User: How can a small helical binder grip a site where exposed backbone and hydrophobic side chains lie among charged residues? The target is a TNase-like domain-containing protein from Rhodobacterales.

Target: MRFLLALLLFSFVAAPQAHADRLTGVASVIDGDTLEIRGQRIRLHGIDAPESRQLCATAEGQRWRCGQQAALSLADRIGRRQVSCTVRDIDRYGRFIAVCHQDGSDLNGWLVREGWAVAYRQYSRDYIRDENEASSARRNIWSGRFDMPWDWRRAQRGG

Starting binder: MSKRIRRRLKRYVRRNPGDPKAQALYKALKSGGGSADAIKSLSAEQREALIEFAQLIRREAER

In silico complex, binder last:
């Protein structure tokens, strides 16, 4: 019974479970729908925020920097805490297309629900209900008139 | 995954014939099914290859 004297304590050190589709870290905000985590550029799936130079109007017609405000609001929401992004695809610019969460909360949904981005129905139906809430409550970009971000981008290429 | 991205991935594999991670990534993503499911199923090595590929696309887009 020689094996009873050799109690080998193999410490099973479980490797941190890596999820191949998850990217986690402190995020830098590039614009209202674009993050950078650990050097990787991330485009938020299913939503479209006003471009950085895009202006919106209030109900009274006053112009405001809604693209910049969307990015600032996202940065304030994130703070310095970690963000976890579930990668769904890669685009032609080398960005990961992802849904990002913080503290279990969907940041893509939060942006739409707060009126900082629109639901990009061509790519996802997940945020339509959040958009309806924001528009009904006239939150932020919905407080007045604005061009849809894809229309604004098209106008800039033609102008 | 678009046809353009698949062509770039095929070219990347051809330029790196001694890199088994690149070949494994191409095989995993070539199927043309949902990209999210394919990405979810990548091994750690295949994920490293995907990150390198994304960086290559960015560098090419910046030229």
């Amino acid at each position: 019974m020689r094996f009873l004297l050799a109690l080998l304590l193999f410490s099973f050190v479980a490797a941190p479970q890596a999820h191949a589709d998850r990217l986690t870290g402190v995020a830098s905000v590039i614009d209202g729908d674009t993050l950078e985590i650990r050097g990787q550029r991330i485009r938020l799936h299913g939503i479209d925020a006003p471009e950085s130079r895009q202006l919106c109007a209030t109900a009274e017609g006053q112009r405001w920097r809604c693209g910049q405000q969307a990015a600032l609001s996202l940065a304030d929401r994130i703070g310095r805490r970690q963000v976890s992004c579930t990668v769904r695809d890669i685009d032609r610019y080398g960005r990961f297309i992802a849904v990002c969460h913080q503290d279990g909360s969907d940041l893509n949904g939060w942006l739409v629900r707060e009126g900082w981005a629109v639901a990009y129905r061509q790519y996802s139906r997940d945020y339509i209900r959040d958009e309806n809430e924001a528009s009904s409550a006239r939150r932020n970009i919905w407080s007045g008139r604005f061009d849809m971000p894809w229309d604004w981008r098209r106008a800039q290429r033609g102008g | 995954m678009s046809k353009r991205i698949r062509r770039r991935l095929k070219r990347y594999v051809r330029r790196n014939p001694g890199d088994p991670k690149a070949q494994a990534l191409y095989k995993a993503l070539k199927s043309g099914g949902g990209s999210a499911d394919a990405i979810k199923s990548l091994s750690a090595e295949q994920r490293e290859a995907l990150i390198e590929f994304a960086q290559l696309i960015r560098r090419e887009a910046e030229r």

Reply: It has to cover nonpolar surface while giving partners to the polar groups it shields from water. All structures and binding changes here are computed, not measured in the lab. Each trial makes substitutions in the running best, initially the starting binder.

User: What do M1R, R4Y and I51W do?

Reply: They are computed to be unfavorable. Position 1 stays peripheral, and Y4 replaces a like-charge encounter with target R92 by packing. On helix 4, I51 touches target Q40 and F96, whereas W51 keeps only F96. The binder shifts and its L50 leaves target F96, perhaps displaced by the bulky indole.

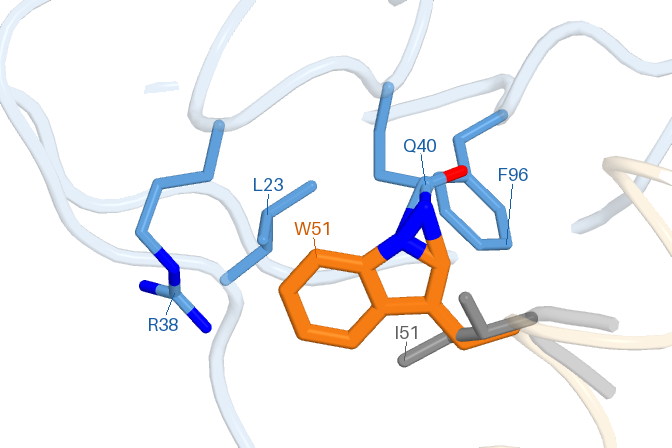
I51W near target Q40 and F96, with the old side chain gray, the new orange and target residues blue. Throughout, dashed lines are the polar contacts of just the one model drawn; some don't hold up in repeat predictions, and the text doesn't count them.

User: And R4L, I5G, I39L and L50M?

Reply: This set is computed to be strongly unfavorable, with no reliable placement of the binder. Originally, I5 meets target D91, I39 meets target D21, V87 and D89, and L50 meets target F96. Glycine may weaken helix 1, but its effect is not isolated.

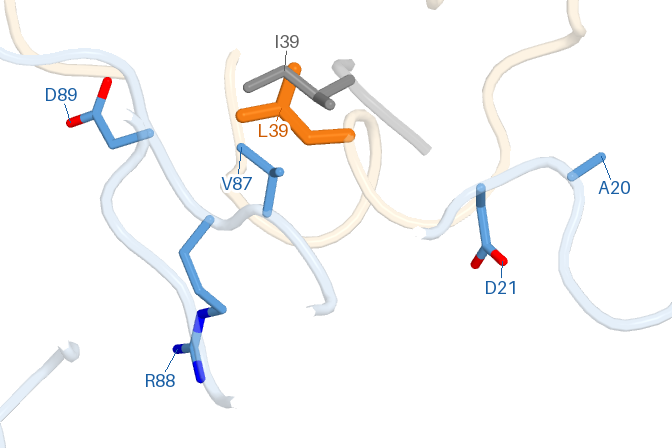
I39L near target D21, V87 and D89.

User: What about K40R, L50S, Q55N and R58L?

Reply: These are computed to be strongly unfavorable, leaving the docking uncertain. Binder Q55 and R58 normally hydrogen-bond to the backbone of target G39. Asparagine may fall short, leucine's side chain cannot hydrogen-bond, and serine offers target F96 little nonpolar surface.

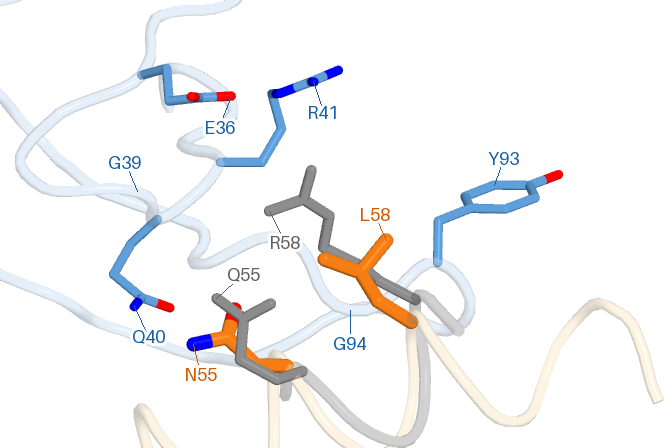
R58L and Q55N overlaid on the earlier pose, near target G39, Q40 and R41.

User: I39V with R58H?

Reply: The pair is computed to be highly unfavorable, and its contacts cannot be trusted. Both side chains shorten, which could cost helix 3 its packing around target V87 and helix 4 a bond to target G39.

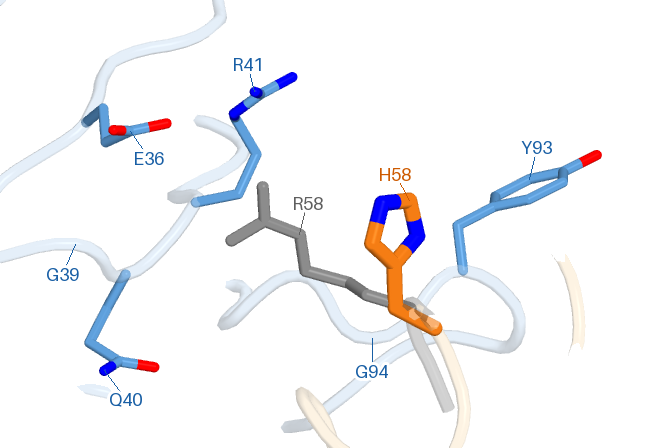
R58H overlaid on the earlier pose, near target G39 and R41.

User: I39V with S41G and Q55E?

Reply: That combination is computed to be unfavorable. V39 keeps target V87 but loses D21 and D89, while E55 bonds to target Q40 but no longer G39, plausibly because glutamate lacks an amide donor. Binder position 41 makes no lasting contact either way. The binder shifts, losing the backbone bond from its A36 to target R88.

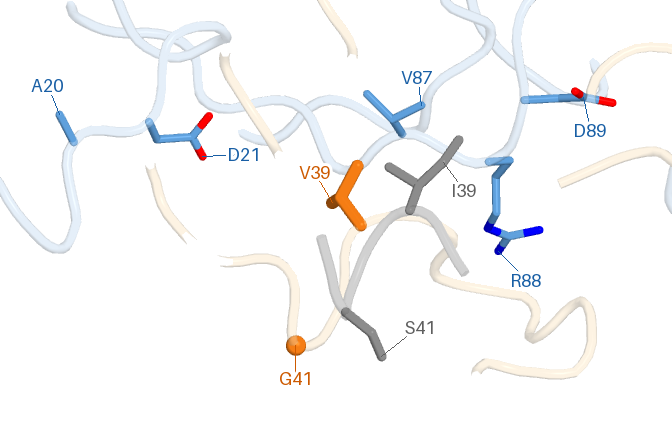
I39V and S41G near target D21, V87 and D89.

User: How do A36D, F53L and R58Y fare?

Reply: They are computed to be strongly unfavorable, and no dependable complex emerges. Binder A36 lies against target R88, so aspartate might be repelled by the neighboring D89. Binder F53 only grazes target I90, and tyrosine may not reproduce the backbone bond of binder R58.

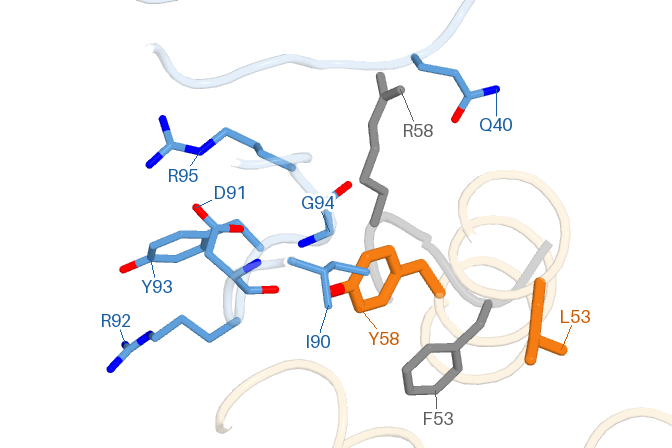
R58Y and F53L overlaid on the earlier pose, near target I90 and Y93.

User: M1K, S35Y, I51T and I57V?

Reply: Together they are computed to be very unfavorable, with the binder's position unresolved. The original loop residue S35 hydrogen-bonds to target D89, while I51 and I57 cover target F96 and Y93, respectively. Crowding in the loop or thinner packing along helix 4 could contribute.

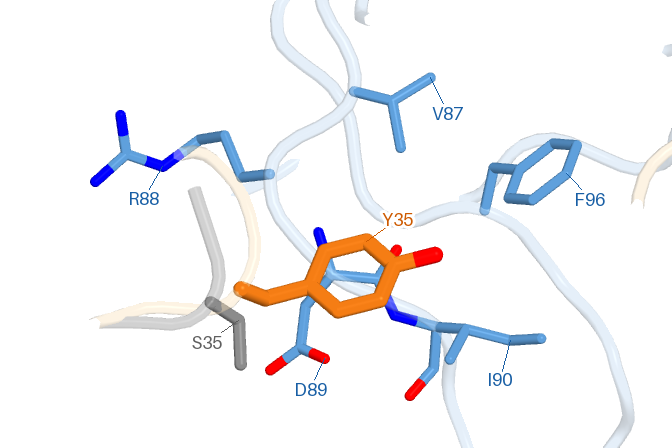
S35Y overlaid on the earlier pose, near target R88 and D89.

User: What if S35Y comes with K40Y, A54I and I57Q?

Reply: This too is computed to be strongly unfavorable, without a credible docking. Binder K40 normally rests on target D21, and binder A54 on target F96. Larger replacements may not fit, and Q57 makes a hydrophobic contact position polar.

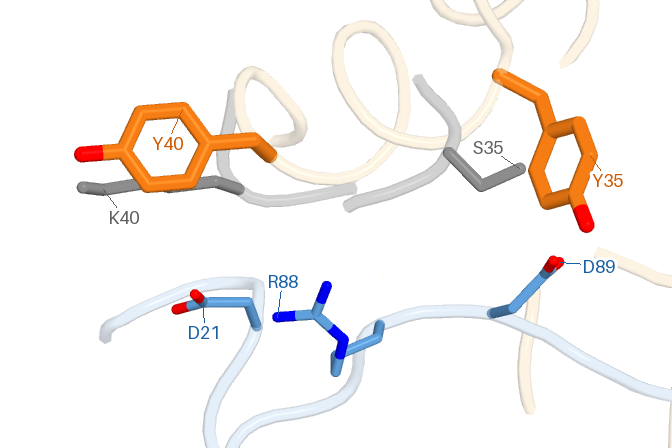
S35Y and K40Y overlaid on the earlier pose, near target D21, R88 and D89.

User: L50F and A54I?

Reply: The result is computed to be strongly unfavorable, and the new contacts are uncertain. L50 and A54 sit a helical turn apart, both against target F96. Enlarging both may overfill that space, though either alone could be responsible.

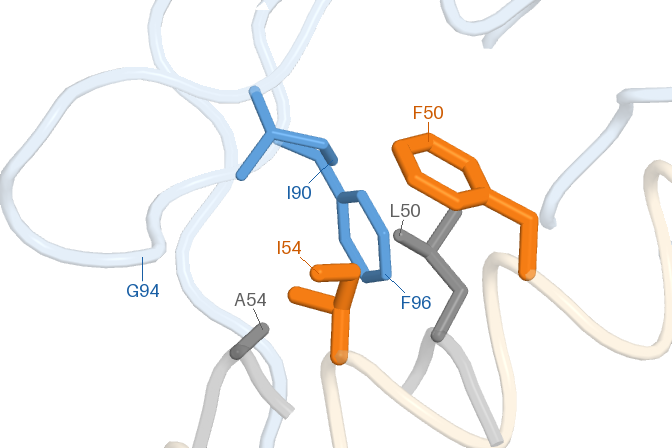
A54I and L50F near target I90, G94 and F96.

User: What happens with S35A, R47W and A54Q?

Reply: They are computed to be unfavorable. A35 loses serine's hydrogen bond to target D89. W47 trades arginine's bonds to the backbone of target H19 and R22 for broader packing, on A20, D21 and V87. Q54 adds a bond to the backbone of target G94, but binder I57 leaves target Y93. The losses apparently outweigh the gains.

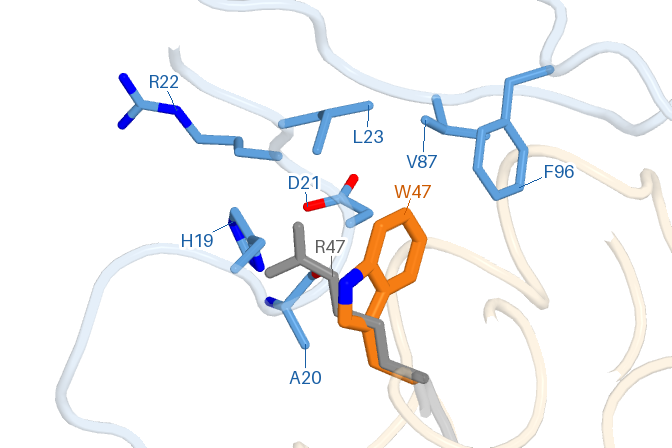
R47W near target A20, D21 and V87.

User: And K40H, L50M, A54I and Q55L?

Reply: These are computed to be strongly unfavorable, with no trustworthy arrangement of the complex. Leucine cannot make the side-chain bonds from binder Q55 to target G39 and Q40, and isoleucine at 54 may again crowd target F96.

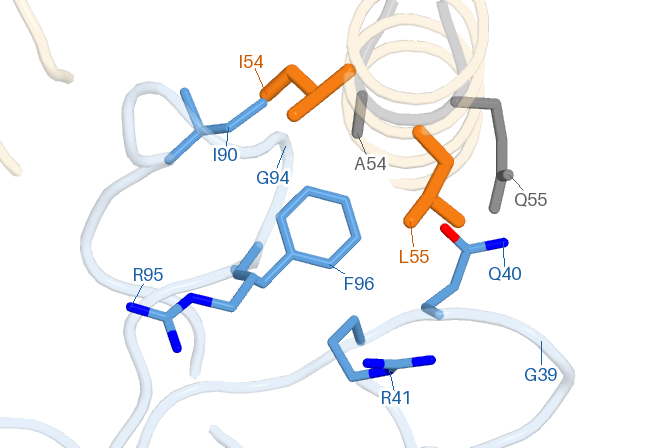
Q55L and A54I overlaid on the earlier pose, near target G39, Q40 and F96.

User: I5F, R47F and L50F?

Reply: This trial is computed to be favorable and becomes the running best. F47 gives up arginine's hydrogen bonds and nestles among target A20, D21, R22, L23, V87 and F96. F50 keeps target F96 and adds I90, while F5 moves from target D91 to I90. The rings seem to suit this hydrophobic strand surface, though they share the credit. L50F appearing here makes A54I the likelier problem in their earlier pairing.

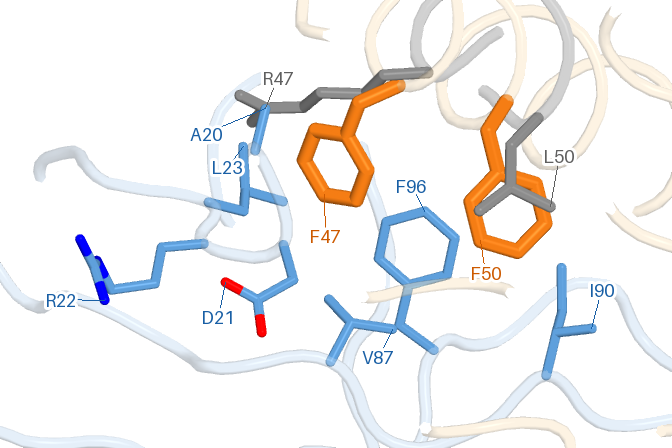
R47F and L50F near target L23, V87, I90 and F96.

User: What do S43T and R58T do?

Reply: The pair is computed to be favorable and is carried forward. In the binder's loop, S43 only brushes target A20, whereas T43 rests on target Q17. T58 exchanges arginine's bond to the backbone of target G39 for one to that of Y93, and removes a positive charge beside target R41. Leucine, histidine and tyrosine also remove that charge, so threonine's fit or the accompanying substitutions may make the difference.

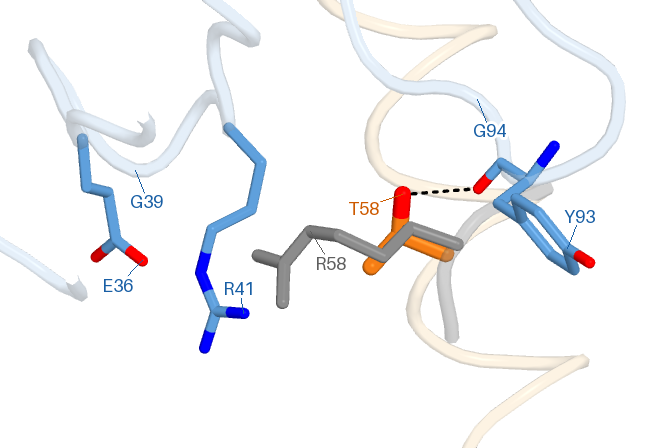
R58T near target G39, R41 and Y93.

User: A36Y, K40Q, F47Y and E62Q?

Reply: They are computed to be highly unfavorable, leaving the binder's placement in doubt. Binder K40 and E62 hardly reach the target, so suspicion falls on the tyrosines. Y36 may be too large beside target D89, and Y47 could bury a hydroxyl against target L23, V87 and F96.

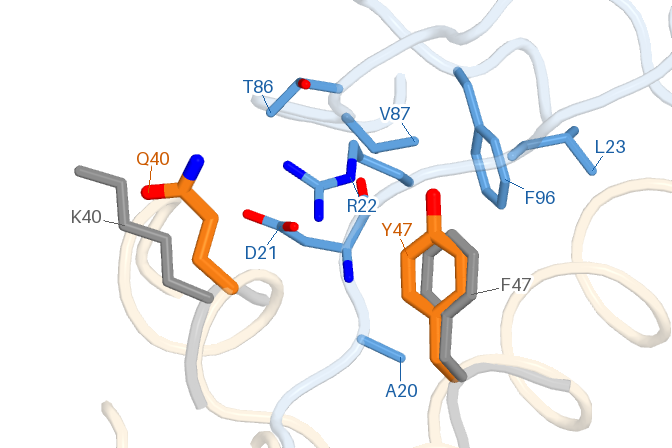
F47Y and K40Q overlaid on the earlier pose, near target D21, L23, V87 and F96.

User: How about R4Y, L42Y and F47L?

Reply: This set is computed to be strongly unfavorable and yields no reliable contacts. Leucine probably fills less of the space that binder F47 occupies. The tyrosines might also disturb the backbone bond from binder L42 to target A20, or the packing of position 4 on target R92.

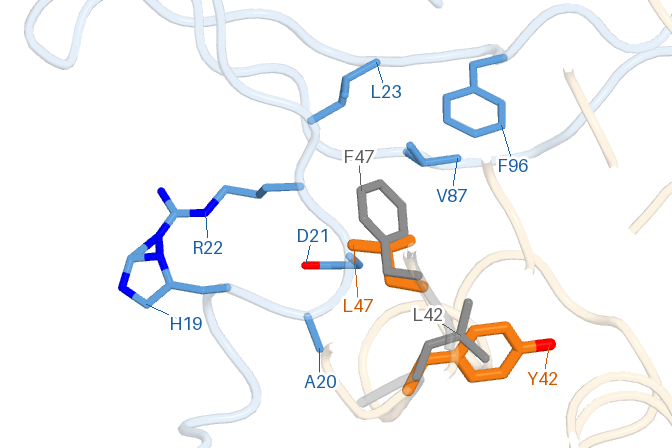
F47L and L42Y near target A20, L23, V87 and F96.

User: R4E, R6F, R14K and I57V?

Reply: These are computed to be favorable and join the running best. On helix 1, E4 turns the like-charge encounter with target R92 into a salt bridge, a plausible but unisolated source of the gain. Positions 6 and 14 have no persistent target contact before or after. V57 touches target Y93 and G94, where I57 now reaches only G94, and binder S2 gains hydrogen bonds to the backbone of target I90 and R92.

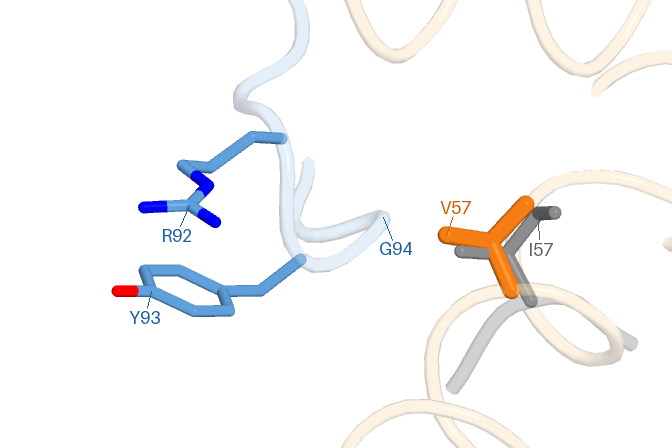
I57V near target R92, Y93 and G94.

User: What about E4L, E48A, F50Y and A54I?

Reply: The combination is computed to be strongly unfavorable, and the docking becomes uncertain. It removes the glutamates that pair with target R92 and R38. It also brings a hydroxyl toward target I90 and F96, and a branched side chain where binder A54 lies against target G94. Any of these could contribute.

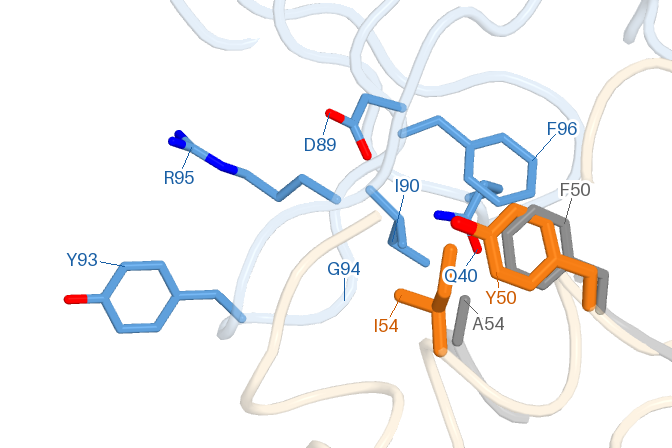
A54I and F50Y overlaid on the earlier pose, near target I90, G94 and F96.

User: M1H, A36Y and I39H?

Reply: They are computed to be very unfavorable, with no convincing complex. In the running best, M1 lies on target I90, A36 on target D89, and I39 on target V87 and D89. Rigid, more polar rings may fit poorly along that strand.

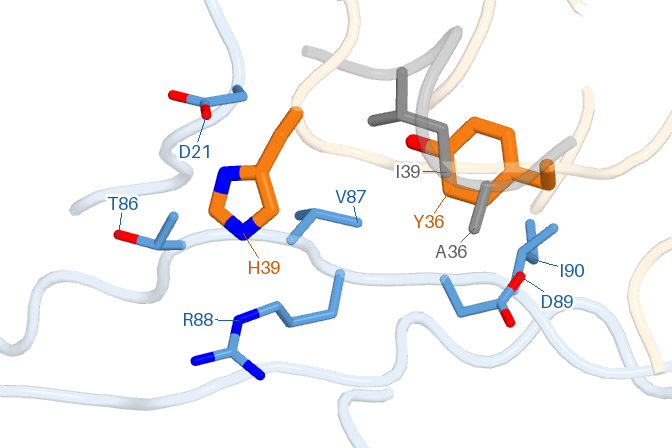
I39H and A36Y overlaid on the earlier pose, near target V87, R88 and D89.

User: E48M and A61V?

Reply: This trial is computed to be roughly neutral, so the running best stays. M48 loses the salt bridge to target R38. V61 settles on target Y93, which alanine only grazes, but binder V57 leaves it. The gains and losses may cancel.

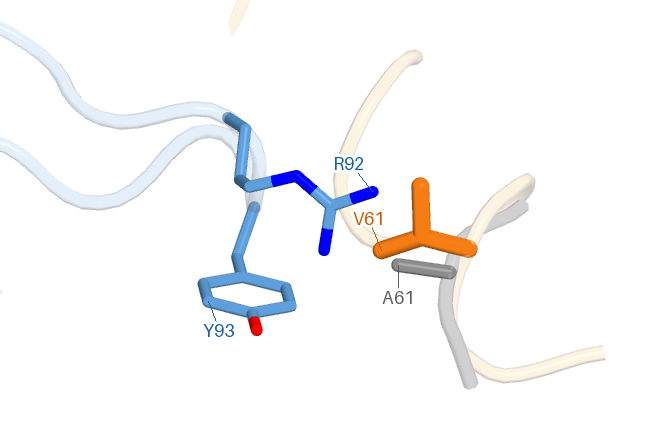
A61V near target R92 and Y93.

User: Which design is best overall, and what does this target want?

Reply: The best carries R4E, I5F, R6F, R14K, S43T, R47F, L50F, I57V and R58T. Together they are computed to be strongly favorable against the start, with a confidently predicted interface.

Final binder: MSKEFFRRLKRYVKRNPGDPKAQALYKALKSGGGSADAIKSLTAEQFEAFIEFAQLVTREAER

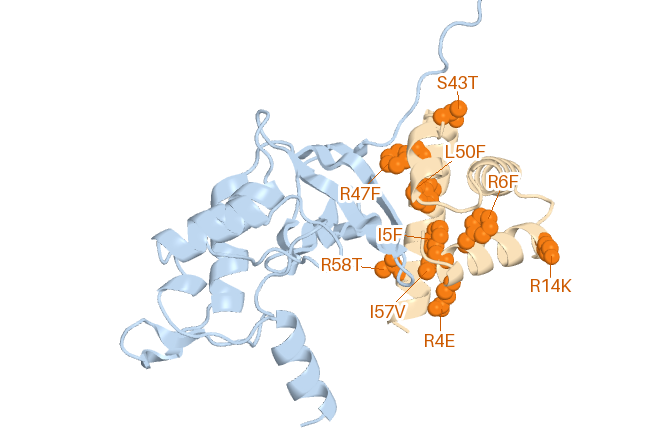
The final complex, with the target pale blue, the binder pale orange and side chains that differ from the start as orange spheres.

The predictions favor a hydrophobic center: binder F5, F47 and F50, supported by I39 and I51, covering target L23, V87, I90 and F96. Around it, they favor glutamates at binder positions 4, 48 and 62, facing target R92, R38 and R41, although the one at 48 appears replaceable. Exposed target backbone finds hydrogen-bond partners in binder S2, L42, Q55 and T58.

They favor keeping alanine at binder positions 36 and 54, and disfavor sets that add bulk there, put hydroxyls on the rings at 47 or 50, or replace I39, I51 or Q55. Positive charge facing the target's arginines also seems best avoided. Since every trial combines substitutions, each of these preferences remains an inference.